# Engineering an antibody Fv against a GerMN domain-containing protein

The target was a GerMN domain-containing protein from Kutzneria albida DSM 43870.

Target sequence: MAEPIPCEQTREVTVEVGVYDPVRGLARTWPQDYSLSFDVTPHGDVVIRGDKAGLRGLATQLLALAESDVPPRFHFRIDDFMLELDRGSMPVRIEQRD

Starting Fv, numbered sequentially along each chain: VH: QVQLQQSGPELVRPGVSVKISCKGSGYLFKFNYIHWVKQSHAESLEWIGVIDPGDSITNYNQKFKDKATMTVDISSSTAYLELARLTSEDSAIYYCARWELYRFAMDYWGQGTLVTVSS VL: DIVMTQTPKFLLVSAGDKVTITCKASQSVTDDLTWYQQKPGQSPKLLIYYADARHAGVPDRFTGSGYGTDFTFTISTVQAEDLAVYFCQQNSNKPLTFGGGTKVEIK

Predicted starting complex, target first:
């Protein structure tokens, strides 16, 4: 008989991430038009809200930091100062740790 | 090599305007902010503002909002700082600097443009 | 505006000495604190970002520490080429503001 069928399926998603360069750092790869914000609820939960472009943009930055040639403790900060995040969003620091 | 090449020194009289250029090379100009900084003397650095070359969004230090105008020309990978109605207090070295999002810092600076306002 | 008070304003030291520079913010800047080096006749150069992270190519003798309002920059064994003015800068709030600088001279 056939092998057991898995209960759930996965898909592969391909994204292009910035390549670390000691001179240039990591390239910014955010889309030109997106929505993304971070909030903390009264119960202390972190809520990440975005449209699909914003969520994909965030995922791309996280994957870029995870690449093996990125130095330890390399990180970035985004906020609503230049509207990387929507107005009223909490600022966010994302850090790779070894 | 990341390079920010600024226009040469300006010697001008009070009341005129000057426009300083800052040409970026060795990186994707569109994707990094440009900051402008004034150095009046060795111990006095002041932030003028920041511009996103991708969409021309700006944020100015309130102190400079009636003095300075920041623009970009994407096709030439050049940022500009225009200083209006110059007085002797505007005499300084003006720097452009590339902002790097992952370091949250000005990681490369132009060589500076000396502006001298004399009567 | 956040005022950055940098001390001392001037240091005259011998090669091999330890240099310590402090920077105090008038309100919390978290770790959004950067250190720059400006050698004579040159533009500023990034040394330390996020209070304690060395920029690529910066020697191990340069270190930073701190969080909130009190920050320290140290050169563990100063060398002749370290003659410069050093600036702190906060990136937490607009306008971005710099400390008054510390001139380090080597005798």
């Amino acid at each position: 008989m056939a092998e057991p069928i898995p209960c759930e399926q996965t898909r592969e998603v391909t994204v292009e991430v910035g390549v670390y360069d000691p001179v240039r750092g990591l390239a910014r790869t955010w889309p030109q038009d997106y929505s993304l914000s971070f909030d903390v609820t009264p119960h202390g939960d972190v809520v990440i809200r975005g449209d699909k472009a914003g969520l994909r943009g965030l995922a791309t930055q996280l994957l870029a930091l995870a690449e093996s040639d990125v130095p330890p403790r390399f990180h970035f900060r985004i906020d609503d100062f230049m509207l990387e995040l929507d107005r009223g969003s909490m600022p966010v620091r994302i850090e790779q740790r070894d | 090599q990341v390079q920010l090449q600024q226009s040469g020194p300006e010697l001008v009289r009070p009341g005129v305007s000057v426009k300083i250029s800052c040409k970026g090379s060795g990186y994707l100009f569109k994707f990094n902010y440009i900051h402008w900084v004034k150095q009046s003397h060795a111990e006095s650095l002041e932030w003028i503002g920041v511009i996103d070359p991708g969409d021309s969004i700006t944020n100015y230090n309130q102190k400079f909002k009636d003095k300075a105008t920041m623009t970009v020309d994407i096709s030439s990978s050049t940022a500009y700082l225009e200083l209006a109605r110059l007085t002797s207090e505007d005499s300084a070295i003006y720097y452009c600097a590339r902002w790097e999002l992952y370091r949250f810092a000005m990681d490369y600076w132009g060589q500076g443009t000396l502006v001298t306002v004399s009567s | 505006d956040i005022v950055m008070t940098q001390t001392p304003k001037f240091l005259l030291v011998s090669a091999g000495d330890k240099v310590t520079i402090t920077c105090k913010a008038s309100q919390s800047v978290t770790d959004d604190l950067t250190w720059y080096q400006q050698k004579p006749g040159q533009s500023p150069k990034l040394l330390i970002y996020y209070a304690d992270a060395r920029h690529a190519g910066v020697p191990d003798r340069f270190t930073g520490s701190g969080y909130g309002t009190d920050f320290t920059f140290t050169i563990s064994t100063v060398q002749a080429e370290d003659l410069a003015v050093y600036f702190c800068q906060q990136n937490s709030n607009k306008p971005l503001t710099f400390g008054g600088g510390t001139k380090v001279e080597i005798k």

Every structure and effect on binding described here came from computation, not experiment.

## The CDR-H2 and CDR-H3 loops

Relative to the starting Fv, the first baseline, VH G54K + VH E100Q was predicted to bind about the same. Adding a lysine and removing a carboxylate made the loops more positive, but neither Fv could be placed reliably on the target, leaving no contacts to compare. The changes were dropped.

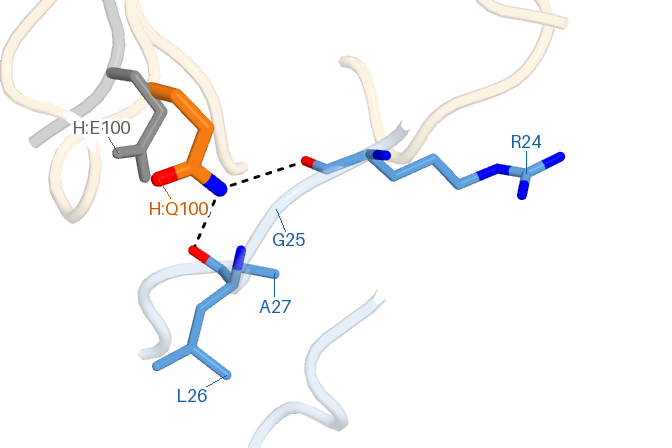
VH E100Q, with the old side chain in gray, the new in orange, and target R24, G25, L26 and A27 in blue. The close-ups each come from a single predicted structure, whose polar contacts are dashed; the text counts only contacts that most of the models share.

VH D55R was expected to benefit binding. The Fv now took a defined position, in which VH R55 hydrogen-bonded to the backbone of target M82 and L83. Arginine can donate hydrogen bonds to backbone carbonyls, as aspartate cannot, and this may have outweighed the nearby positive charge of target R28. This variant became the baseline.

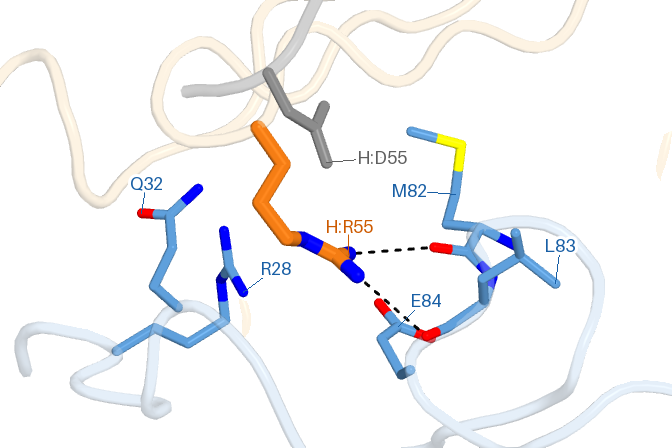
VH D55R with target R28, Q32, M82, L83 and E84.

The VH R103S + VH F104V changes seemed to hurt predicted binding. VH R103 had hydrogen-bonded to the backbone of target P22 and rested against target F74, while VH F104 lay against target R77. The smaller side chains probably could not reach as far, and the complex became uncertain. Neither change was tested alone, and neither was kept.

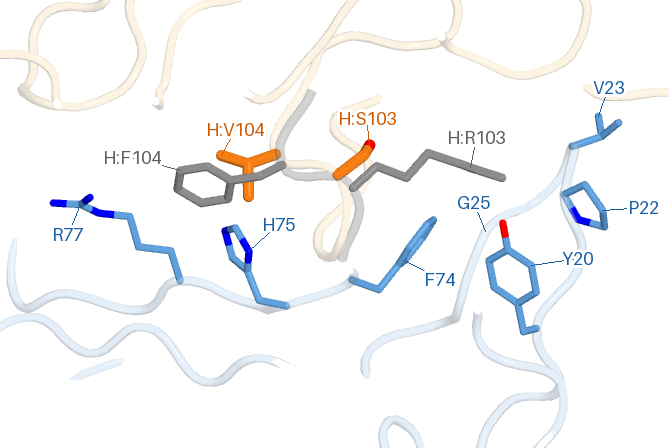
VH R103S + VH F104V with target P22, F74, H75 and R77.

## Around target R77 and R28

Relative to the baseline, VL S92Q was predicted to bind about equally well. The serine had only grazed target R77, whereas the glutamine hydrogen-bonded to it through its own backbone. Such a bond needs no particular side chain, so glutamine itself may have offered little. Serine stayed.

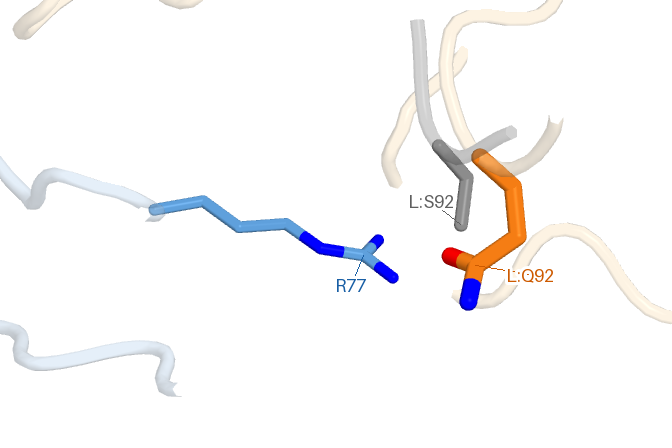
VL S92Q beside target R77.

VH D52Y was expected to be highly detrimental to binding. VH D52 had formed a salt bridge with target R28, and with tyrosine there the Fv had no dependable placement. A bulky, neutral ring could not supply the opposite charge and may also have crowded the site. Aspartate was retained.

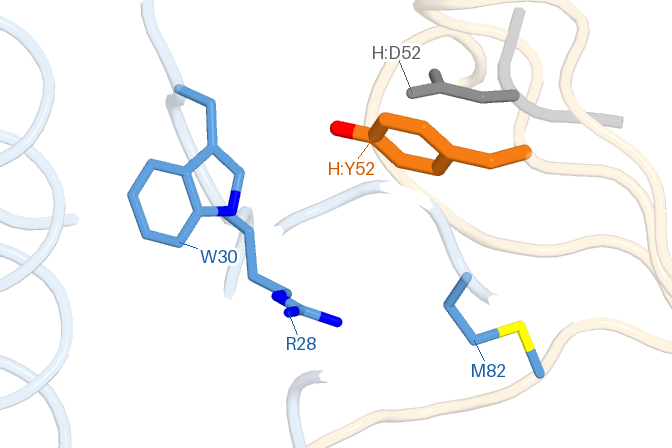
VH D52Y with target R28, W30 and M82.

The VH F31W change seemed to make little difference to modelled binding. Tryptophan kept the phenylalanine's contacts with target R28 and T29 and extended to W30. Elsewhere, VH Y102 met target H75, but VH I57 parted from target M82. The gains and the loss may have balanced, and the baseline stood.

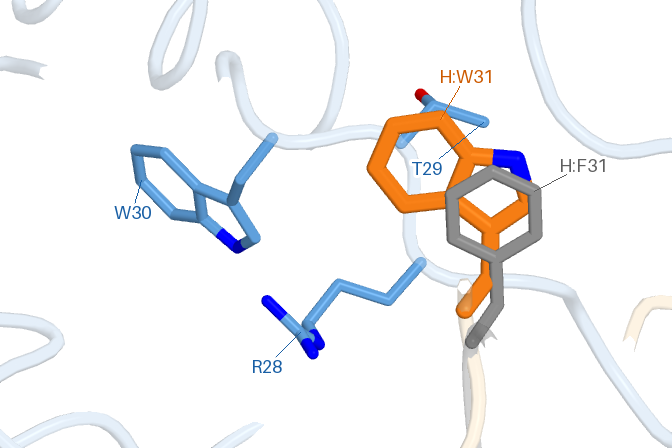
VH F31W with target R28, T29 and W30.

Relative to the baseline, VH N32F + VL D32Y was predicted to bind better. VH N32 had made no lasting contact, whereas phenylalanine settled against the nonpolar target residues L26 and A27. VL D32 had held a hydrogen bond to target H75 and salt bridges to R77 and R93; tyrosine simply leaned on R77.

Contacts around target M82 also shifted: VH Y33 bonded to its backbone and VH H35 touched it, replacing VH R55 and VH I57. VH R55 also no longer sat near target R28. Burial of nonpolar surface plausibly repaid the lost salt bridges, although neither change could be credited alone. Both were carried forward.

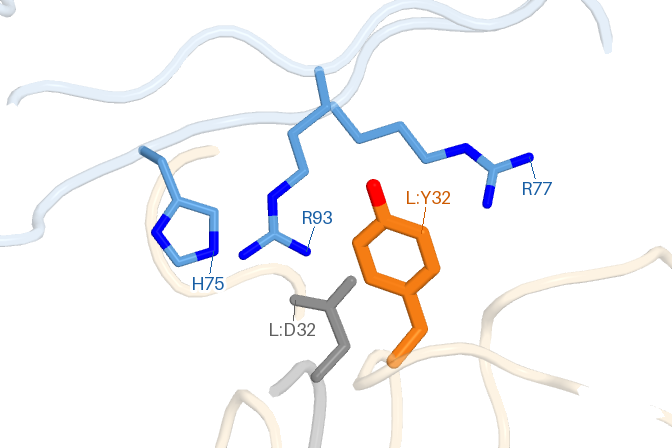
VL D32Y with target H75, R77 and R93.

## VH position 32 and the CDR-H2 tip

VH F32M + VH R55V was expected to be strongly detrimental to binding. In the baseline, VH F32 covered target L26 and A27, while VH R55 lay along target Q32 and Y34 and bonded to the L83 backbone. The variant gave no trustworthy complex. Methionine lacks a flat ring and valine lacks arginine's reach and donor groups, so either could have been responsible. Both were discarded.

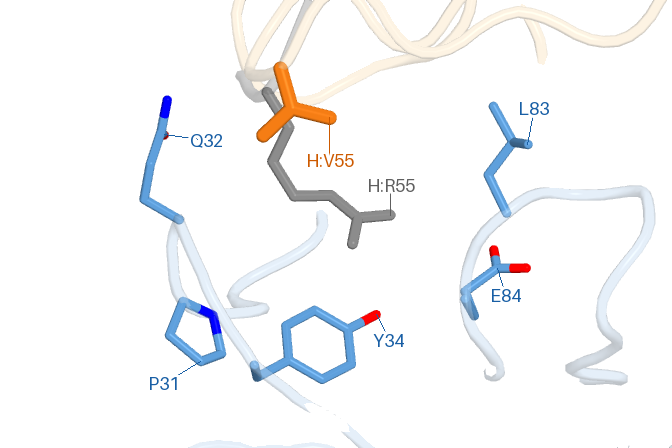
VH R55V with target Q32, Y34 and L83.

The VH F32I + VL S92M changes seemed to weaken computed binding. Isoleucine touched target A27 but no longer L26, and neighboring VH F31 lost its hold on target A27. VL S92 by now had a backbone hydrogen bond to target R77, which methionine preserved. The contacts therefore pointed to the shorter, branched isoleucine as the likelier cause. The baseline was unchanged.

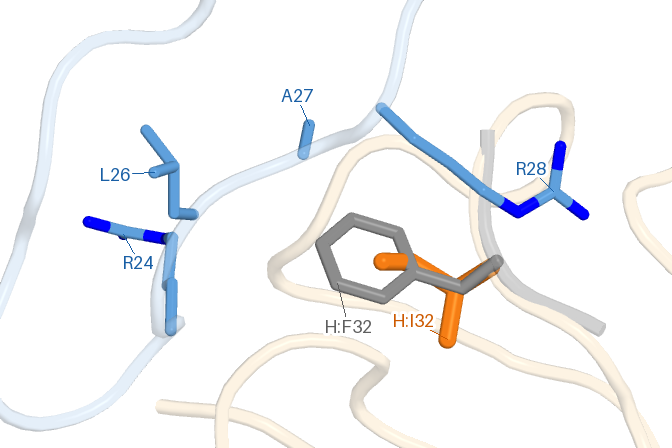
VH F32I with target R24, L26, A27 and R28.

Relative to the baseline, VH G54Y was predicted to bind better. Glycine had offered just a backbone hydrogen bond to target Q32; tyrosine kept it and laid its ring against target P31 and Q32. VH R55 gained a bond to the target Y34 backbone, VH Y33 reached target L83 and VL L96 reached target M82, although VH V2 left target V23. Aromatic rings fit well against proline, but these surrounding adjustments may have mattered too. The change was adopted.

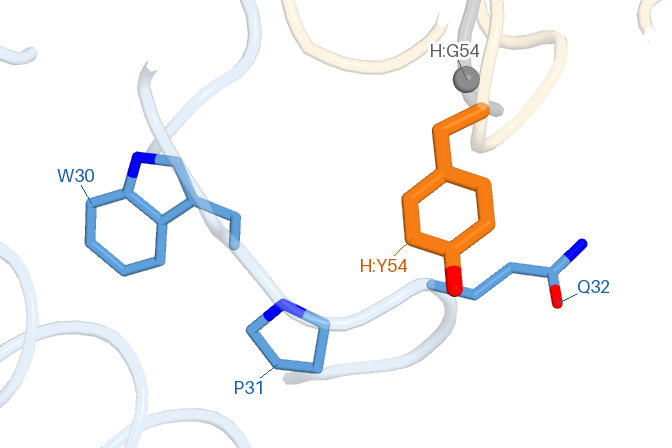
VH G54Y with target W30, P31 and Q32.

VH I57L was expected to be roughly neutral for binding. Both isomers rested on target L83, suggesting that either shape served. VH Y102 picked up target L65, while the recent contacts of VH Y33 with target L83 and VL L96 with target M82 lapsed. Isoleucine remained.

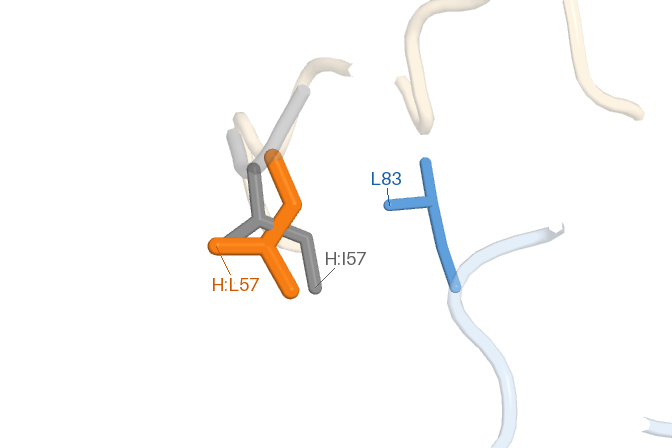
VH I57L beside target L83.

The VH R55P + VH I57V changes seemed to hurt predicted binding severely. Proline still touched target Q32, but gave up arginine's contact with target Y34 and its hydrogen bonds to Y34 and the L83 backbone. VH Y54 slipped off target P31 and exchanged its backbone bond to Q32 for another hydrogen bond. VH V57 still met target L83, though VH V50 no longer did. Proline, which donates no hydrogen bonds and constrains a loop, was the more plausible cause. Neither change was kept.

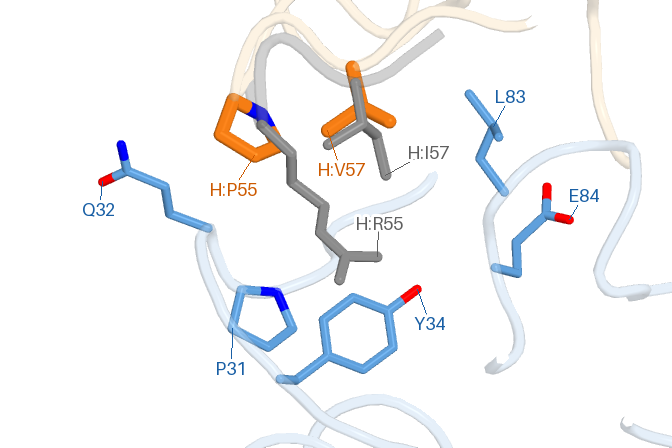
VH R55P + VH I57V with target P31, Q32, Y34 and L83.

## The CDR-H1, CDR-H3 and CDR-L1 surfaces

Relative to the baseline, VH Y33L was predicted to bind better. Tyrosine had contacted target R28, M82, L83 and E84, hydrogen-bonding to E84 and the M82 backbone. Leucine kept only the packing against R28 and M82. VH Y102 gained target L65, and VH F31 lost a backbone bond to target R28. These contacts, mostly losses, did not explain the improvement. The variant became the baseline.

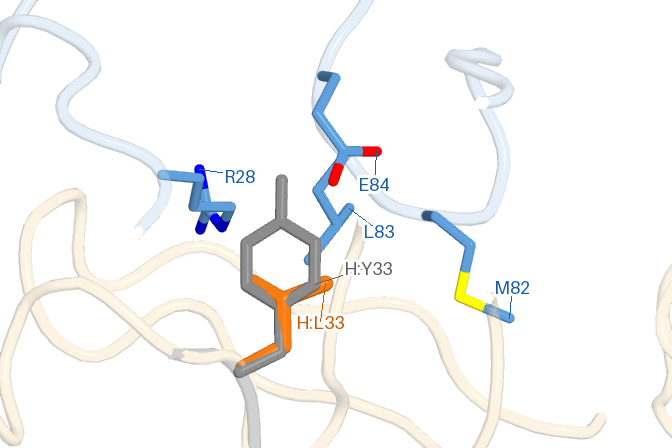
VH Y33L with target R28, M82, L83 and E84.

VH Y54Q + VH Y102L was expected to be about neutral for binding. Glutamine lost target P31 and the backbone bond to Q32, but stayed against Q32 and bonded to the target W30 backbone. Leucine retained target L26 and F76 while trading L65 and F74 for Y20. VH L101 also drew away from target R28, and VH Y108 from target V23. New contacts may have replaced old ones, or the two changes may have offset each other. Both tyrosines stayed.

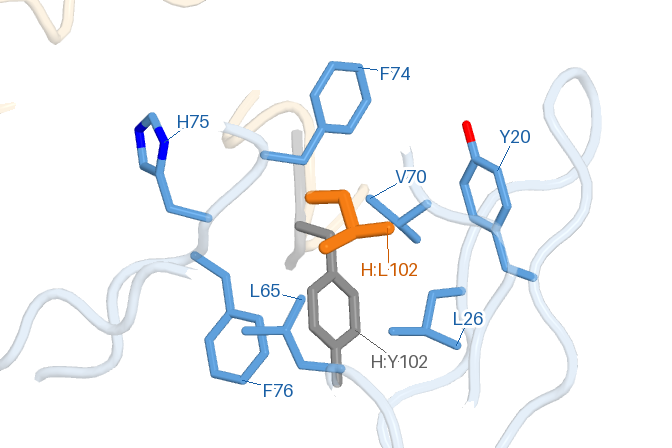
VH Y102L with target Y20, L26, L65, F74 and F76.

The VH G26D + VL Y32W changes seemed to help modelled binding. Glycine had scarcely reached target R24, whereas aspartate formed a salt bridge and a backbone hydrogen bond with it. In VL, the broader tryptophan ring spread from target R77 onto H75, F76 and R93.

Elsewhere, VH N59 gained target F81, VH F104 gained target F76, and VH Y102 exchanged target L65 for R28. VH R55 left target Q32, and VH E100 lost a bond to the target L26 backbone. Charge pairing and wider aromatic coverage could each have contributed, and both changes were kept.

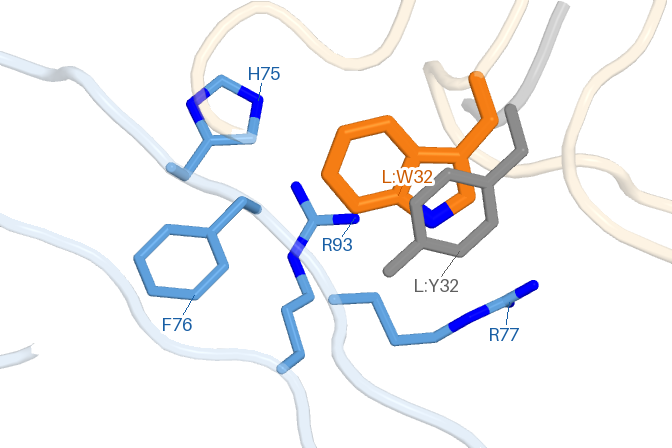
VL Y32W with target H75, F76, R77 and R93.

## The whole interface

The best design carried VH G26D + VH N32F + VH Y33L + VH G54Y + VH D55R + VL D32W. It was predicted to bind far better than the starting Fv, through a confidently modelled interface.

Final Fv: VH: QVQLQQSGPELVRPGVSVKISCKGSDYLFKFFLIHWVKQSHAESLEWIGVIDPYRSITNYNQKFKDKATMTVDISSSTAYLELARLTSEDSAIYYCARWELYRFAMDYWGQGTLVTVSS VL: DIVMTQTPKFLLVSAGDKVTITCKASQSVTDWLTWYQQKPGQSPKLLIYYADARHAGVPDRFTGSGYGTDFTFTISTVQAEDLAVYFCQQNSNKPLTFGGGTKVEIK

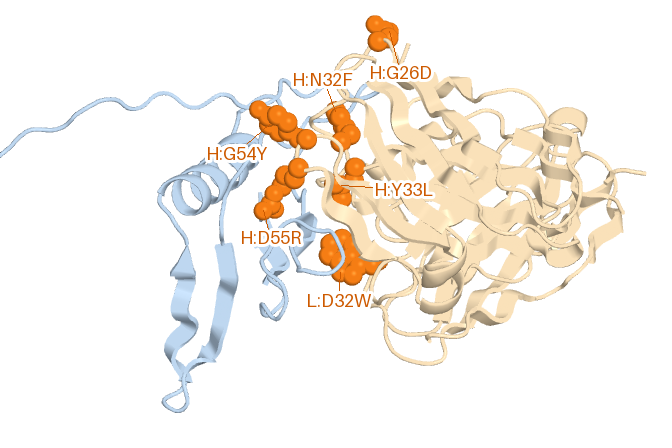
The final complex, with the target in pale blue, the Fv in pale orange, and side chains that differ from the start as orange spheres.

The predictions favored a few well-placed polar side chains. The clearest were aspartate at VH 52, paired with target R28, and arginine at VH 55, reaching the target backbone at Y34 and L83. Aspartate at VH 26, facing target R24, was supported only as part of a pair.

Around these, the predictions favored broad nonpolar contact: phenylalanine at VH 32 over target L26 and A27, tryptophan at VL 32 across target H75 to R77, and VH R103 and VH F104 against target F74 and R77, all inferred from paired changes. Single changes supported leucine over tyrosine at VH 33, beside target R28 and M82, and tyrosine over glycine at VH 54, although glutamine was tolerated there in one pair. VH 31 accepted phenylalanine or tryptophan, and VH 57 isoleucine or leucine.

The predictions argued against replacing the VH 52 carboxylate with a ring, and against combinations that put valine or proline at VH 55, removed the ring at VH 32, or shortened VH 103 and VH 104.